# A helical minibinder against Trichuris gluconokinase

A phenylalanine on a surface loop is the landmark of this site on Trichuris gluconokinase. Beside it lie a strand tryptophan, a further stretch of strand and a helix near the C-terminus.

Target sequence: MALPAGAVDVSHAISGKGLTLILMGVSGSGKSTIGRALSLKLGIPFLDGDDYHSAFNKAKMCRGEPLSDEERAQWLSIMSRLAQQFHVKQQTVIIGCSALKQQYRQRLVGRREQTTWIFYLHVPLEMAQARLSSRTGHFFKPWLLKSQYEILECPSPNEFHTVTVDASQPITAVVNEICTFLKSLNTTAGEIE

Starting binder: NLEEIEEFLKRMYRENRKARRVAKKAMRALKRYKRTGDPAIRRRANFLIQRIKVIVLKARAAQ

In silico complex, binder last:
Amino acid sequence: MALPAGAVDVSHAISGKGLTLILMGVSGSGKSTIGRALSLKLGIPFLDGDDYHSAFNKAKMCRGEPLSDEERAQWLSIMSRLAQQFHVKQQTVIIGCSALKQQYRQRLVGRREQTTWIFYLHVPLEMAQARLSSRTGHFFKPWLLKSQYEILECPSPNEFHTVTVDASQPITAVVNEICTFLKSLNTTAGEIE
Amino acid sequence: NLEEIEEFLKRMYRENRKARRVAKKAMRALKRYKRTGDPAIRRRANFLIQRIKVIVLKARAAQ
């Protein structure tokens, strides 16, 4: 009952505008779960960045080895190209991508600065770790999570297309917070209470 | 961190005509939060900060 009201308004407000909606965060922050929930609620496709890693990258991560910047650059180029394909068709898309460094976020945004929003899914390390240990997978190793927090460059206030979201909340609350922000894109400054 | 956010808000208040009113509200909310510790006030400040970002990006798109 919580979100049928307003979900149609948000979907109509953004679906034909060619927006790129990026869910960013560490493994265990909920990128895939939240991305699928938003996709279902809004009728917008979700692309999970983890599905676009090369076989080489997947093997390296399964061994517990972090990817280099160059290896990530190839993957980020694929994700940015996908985002561009949706954008030129005026189709809004949700993309899950860790995007832990500012330079990675810049690559994903490219020239689409006015039509891209990055939702940083903030969770404490302990919560991400607990979520990952309850989810088995050959792809991820716990020590990779620690390395992700070590390289994480949290968005600064000056990254204007980023929105920090408290992803320690239940999934429905996180989805609602994101939808509330998206609805606000159609309001003017003078309408803020 | 909080100091970085306060400097951002001061800059928005000083330099951005369209964001000025919202930046003032956000600075007031942060002052109240520092005094009270009320998490609801912190959430309101965060909402206002996000509204400033939308204002800035819309202004850049209108160029």

All structures and binding outcomes here came from computation, with nothing measured. The binder has 63 residues, so residues numbered above 100 belong to the target.

Binder helix 3 initially lay across the site. K53, V56, L57 and R60 surrounded the loop phenylalanine, F160, while V54 met W117, F181 and L185. Helix 1 reached the same loop through E4, F8 and R11. Each round modified the incumbent, the best design so far.

## The loop margin and the target helix

In round 1, E4→V + K25→H left predicted binding about the same. Valine rested against P157 as glutamate had, suggesting that this contact needed no charge. Position 25, on helix 2, only grazed the target's tail with either side chain. The starting design remained the incumbent.

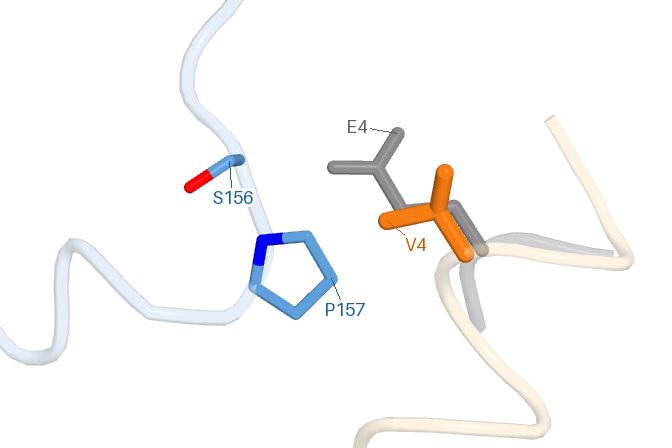
E4→V beside S156 and P157, with the old side chain gray, the new one orange and target residues blue. Dashes in these pictures mark polar contacts in a single prediction; the text goes by what most predictions agree on, which may be fewer bonds.

Round 2, K25→L + R60→F, was predicted to bind worse. Arginine had lain against F160, but phenylalanine lost that contact and merely brushed Q114. A rigid ring may have been unable to follow arginine's flexible stem. L25 also gave up a faint contact with the tail.

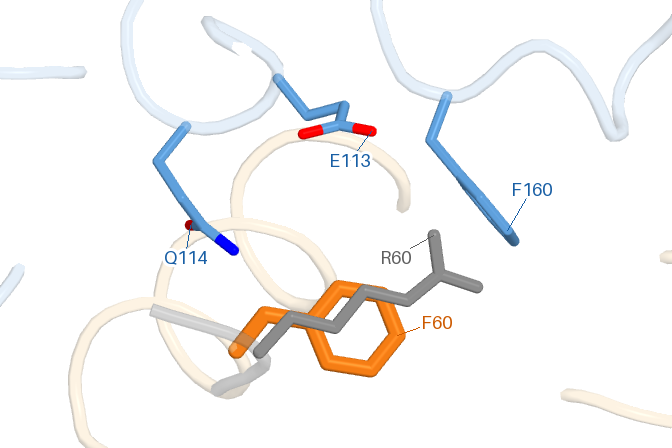
R60→F with target E113, Q114 and F160.

With Q50→P + R51→H in round 3, the modelled interface was no better or worse overall. Proline kept glutamine's packing on V163 and F181, although it usually strains a helix. Histidine still hydrogen-bonded to S184, but lost arginine's bond to its backbone. New contacts elsewhere, including an R21 salt bridge to E193, may have compensated. Neither substitution was kept.

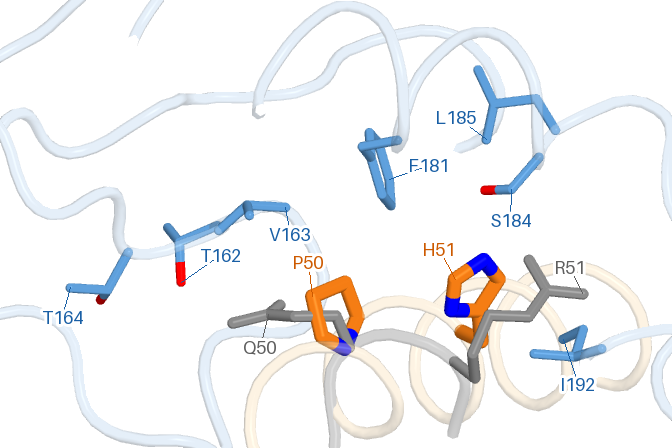
Q50→P + R51→H near target V163, F181, S184 and I192.

## Around F160 and the tail

F8→T + V56→N, in round 4, was expected to hurt badly. F8 had covered P157 and F160, and V56 had adjoined F160. No reliable pose emerged, plausibly because small polar side chains made a poor cover for those nonpolar rings.

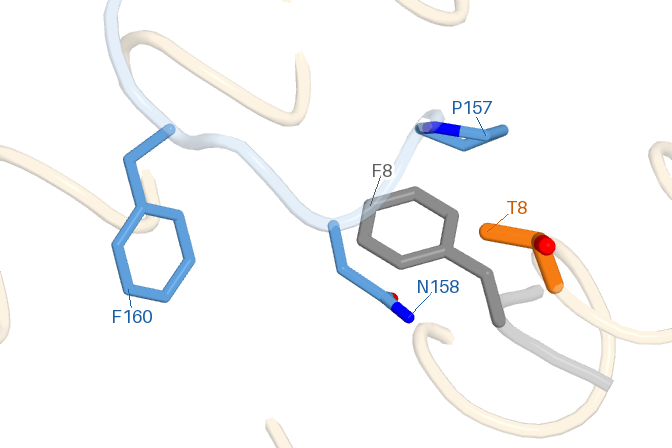
F8→T beside target P157, N158 and F160.

Round 5 brought R21→F + I55→V and essentially no change in predicted binding. Neither original residue, on helices 2 and 3 respectively, had touched the target consistently. Their replacements only skimmed I192 and A189, and the incumbent stood.

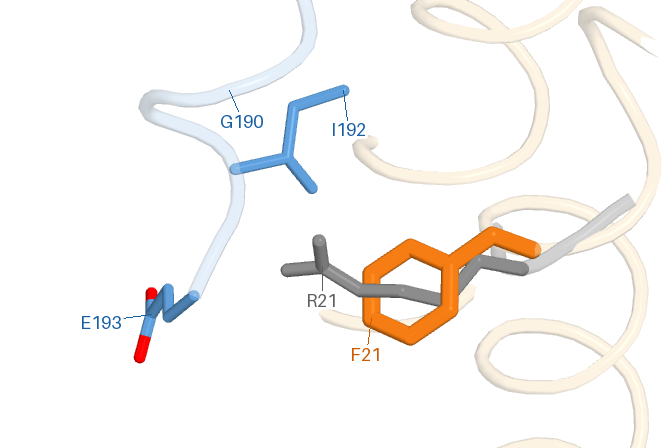
R21→F near target G190, I192 and E193.

## The middle of helix 3

In round 6, R44→I + K53→R was predicted to impair binding. K53 had packed against P157 and F160 and hydrogen-bonded to the T162 backbone, whereas R44 had no lasting contact. The variant could not be placed confidently. Arginine preserves the charge, but its broad tip may not have fitted where lysine's did.

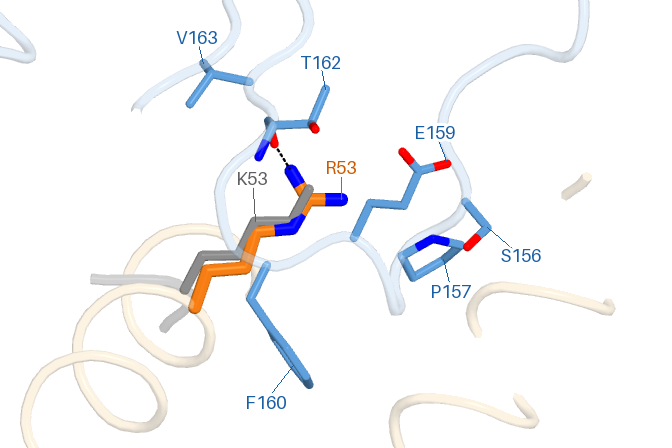
K53→R among target P157, E159, F160 and T162.

The modelled interface deteriorated with V54→K + A61→I in round 7, and the pose became uncertain. V54 had occupied the hydrophobic patch of W117, F181 and L185, where burying a charge would probably be costly. Isoleucine also added bulk where A61 had met Q114, so either substitution could have been responsible.

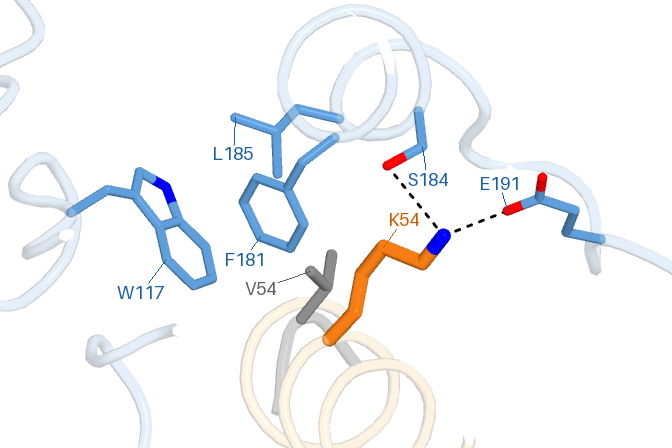
V54→K facing target W117, F181 and L185.

Round 8, R51→N + K53→L, was predicted to bind far worse and yielded no dependable pose. Leucine could not supply lysine's hydrogen bond to T162, and asparagine may have been too short to reproduce arginine's contacts with S184 and I192.

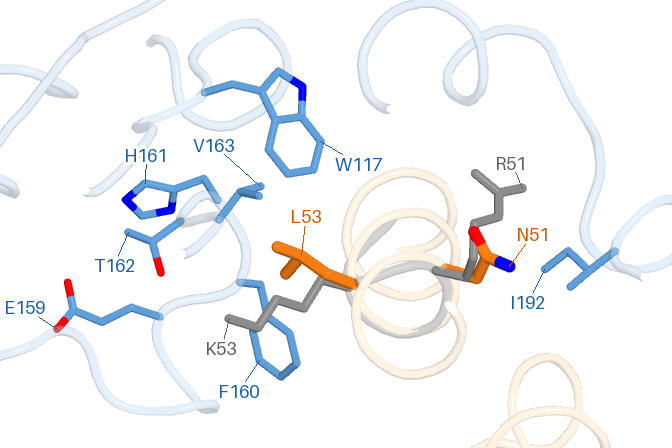
R51→N + K53→L laid onto the earlier design's pose, near target F160, T162 and I192.

## The rim of the loop

V22→A + V56→R was expected to hurt in round 9. R56 left F160 and only glanced off P157 and N158, while F8 also lost F160. Alanine shed a marginal helix 2 contact with I192. As with asparagine earlier, a polar residue at 56 seemed a poor neighbor for the ring, and new packing by F47 and L57 did not make up the difference.

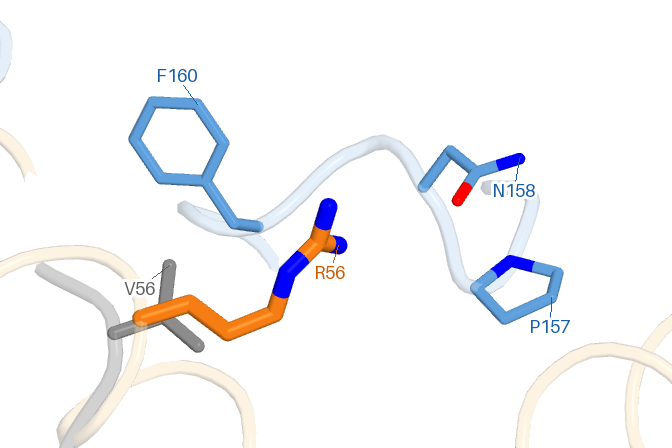
V56→R beside target P157, N158 and F160.

Round 10 combined R11→V + K53→R, which was predicted to bind worse. Valine could not maintain R11's hydrogen bond to N158, and no convincing pose was found. Arginine at 53 had now fared poorly with different partners, which cast suspicion on it without isolating it.

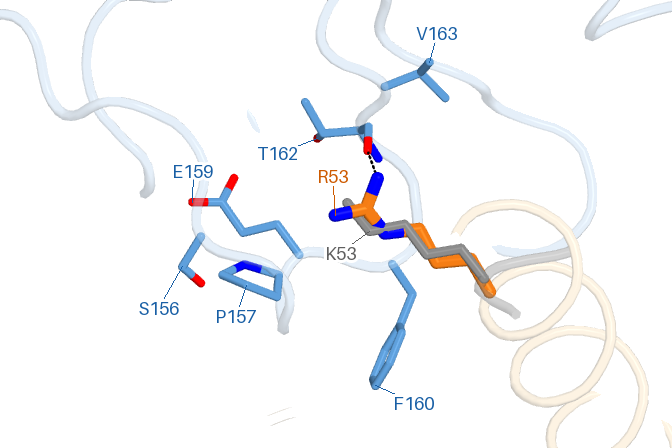
K53→R near target S156, P157, F160 and T162.

For F8→L + A61→Y in round 11, the modelled interface deteriorated. Leucine offered less surface than the ring that had covered P157 and F160, and tyrosine may have crowded Q114. Without a trustworthy pose, neither explanation could be checked.

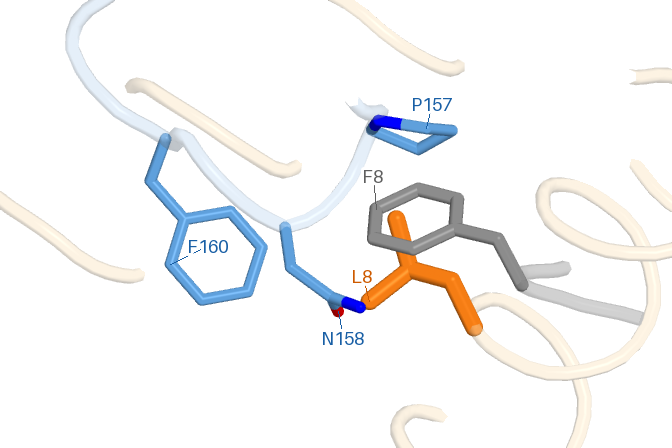
F8→L with target P157, N158 and F160.

## Both ends of helix 3

L57→M + K58→R, in round 12, was predicted to improve binding. Methionine retained leucine's contacts with W117, F160 and H161 and also reached Q114, perhaps because its unbranched chain adapted more readily. Arginine kept lysine's hydrogen bonds to the L185 and T187 backbone and added one to S184. Such a donor should suit the carbonyls exposed where a helix ends. Although R51 lost I192 and V54 lost W117, the pair became the incumbent.

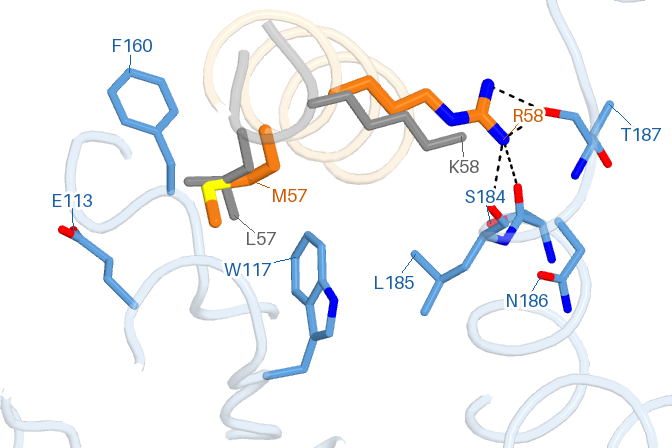
L57→M + K58→R with target W117, F160, S184, L185 and T187.

Round 13 tested R21→V + F47→M, and the modelled interface improved. Neither position held a steady target contact before or after, so any effect was probably indirect. Elsewhere, R43 gained packing and a salt bridge with D166, while M12 lost F160. Both substitutions were carried forward.

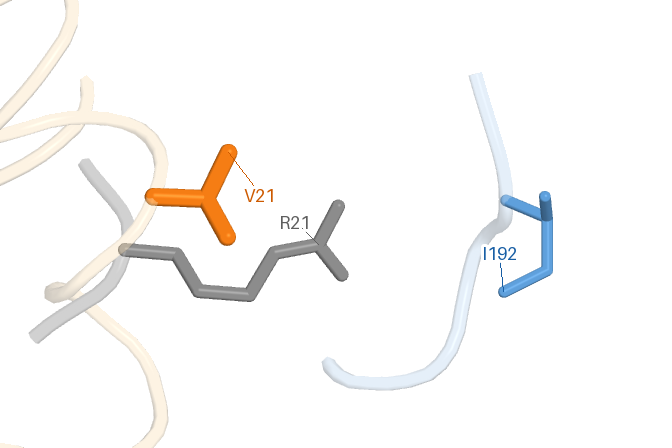
R21→V near target I192.

In round 14, F8→L + R58→Y was predicted to bind far worse. Leucine still contacted P157 and F160. Tyrosine packed on L185, A189 and I192 and kept the L185 backbone bond, but lost those to S184 and T187. The R43 salt bridge and N46's bond to the T164 backbone also disappeared. The added packing apparently could not replace these polar contacts, though L8 may have shared the blame.

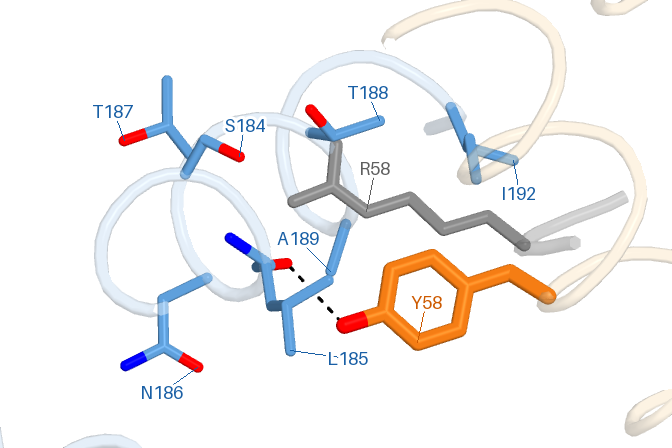
R58→Y beside target S184, L185, T187, A189 and I192.

## Along the target strand

M27→L + Q50→G was expected to help in round 15. By then Q50 had been packing on V163 and F181 and hydrogen-bonding to E177 and the T164 backbone, whereas glycine made only faint contact. However, M47 now packed on T180 and F181, and R43 hydrogen-bonded to Q169. Removing the side chain may have let helix 3 settle differently, at the cost of N46's bond to T164 and R58's to S184. Position 27, on helix 2, stayed off the interface, but its contribution was not separated. This became the incumbent.

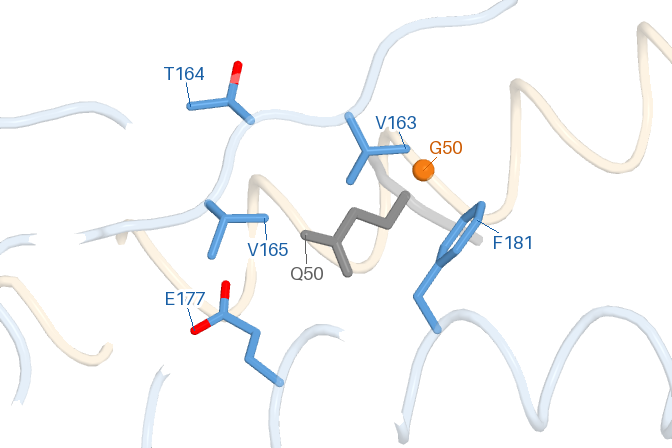
Q50→G near target V163, T164, E177 and F181.

Round 16, K53→L + A61→Y, was predicted to impair binding severely. The incumbent's K53 had packed on W117, P157 and F160 and hydrogen-bonded to T162 and the backbone of P157, E159 and T162. The variant adopted a different pose, with L53 against L125, F140, P142, L145 and K146, and Y61 without a stable partner. Losing lysine's amine may have released the binder from its site.

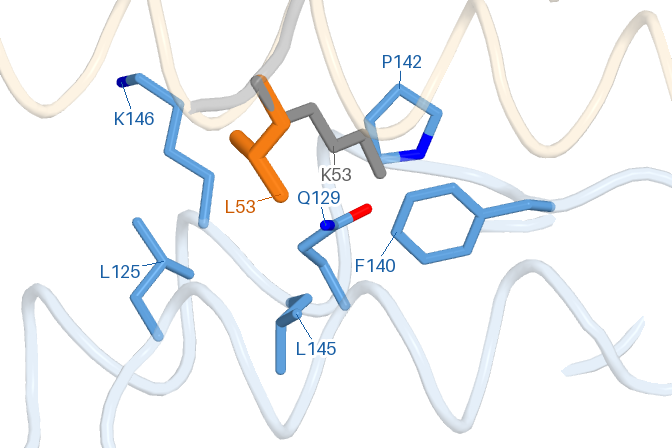
K53→L with the old binder laid onto the new pose, near target L125, F140, P142, L145 and K146.

With K53→T + V54→S in round 17, the modelled interface deteriorated sharply and no credible pose remained. Threonine was probably too short to reach lysine's backbone partners, and serine offered little to the W117, F181 and L185 patch that valine had filled.

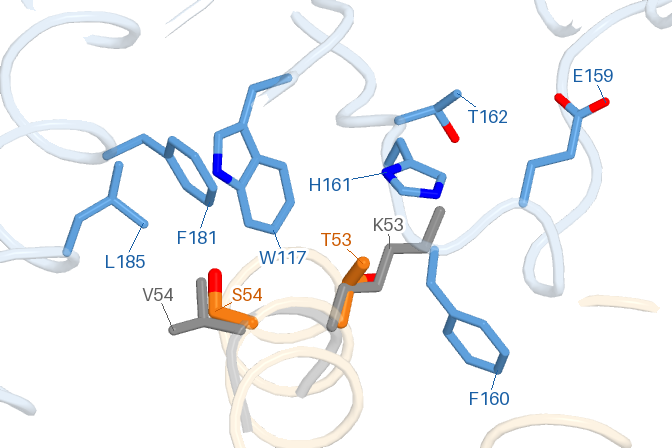
K53→T + V54→S laid onto the earlier design's pose, near target W117, F160, T162, F181 and L185.

## What the site favors

The best design came from round 15 and carried R21→V + M27→L + F47→M + Q50→G + L57→M + K58→R. It was predicted to bind far better than the start, with a confidently modelled interface.

Final binder: NLEEIEEFLKRMYRENRKARVVAKKALRALKRYKRTGDPAIRRRANMLIGRIKVIVMRARAAQ

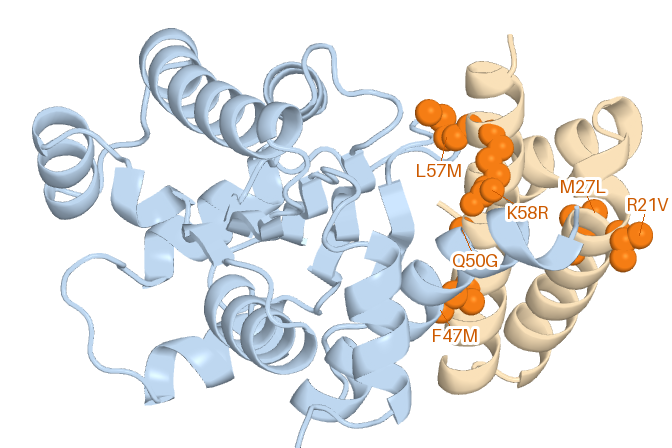
The final complex, with the target pale blue, the binder pale orange and side chains that differ from the start as orange spheres.

Because substitutions came in pairs, these preferences are inferences. The predictions favor lysine at 53, with its stem against the loop and its compact amine among backbone carbonyls. They favor nonpolar cover for F160 from F8, V56, M57 and the stem of R60, and a small hydrophobic residue at 54 against W117, F181 and L185. At the edges, they favor long, basic hydrogen-bond donors: R11 for N158, R43 for D166 and Q169, and R58 for the backbone at L185. Glycine at 50 appears to go well with methionine at 47 against F181.

The predictions argue against replacing K53, even with arginine, against polar residues at 54 or 56, and against shrinking F8. They also disfavor aromatic rings at 58 or 60, and bulk at 61, where alanine sat against Q114.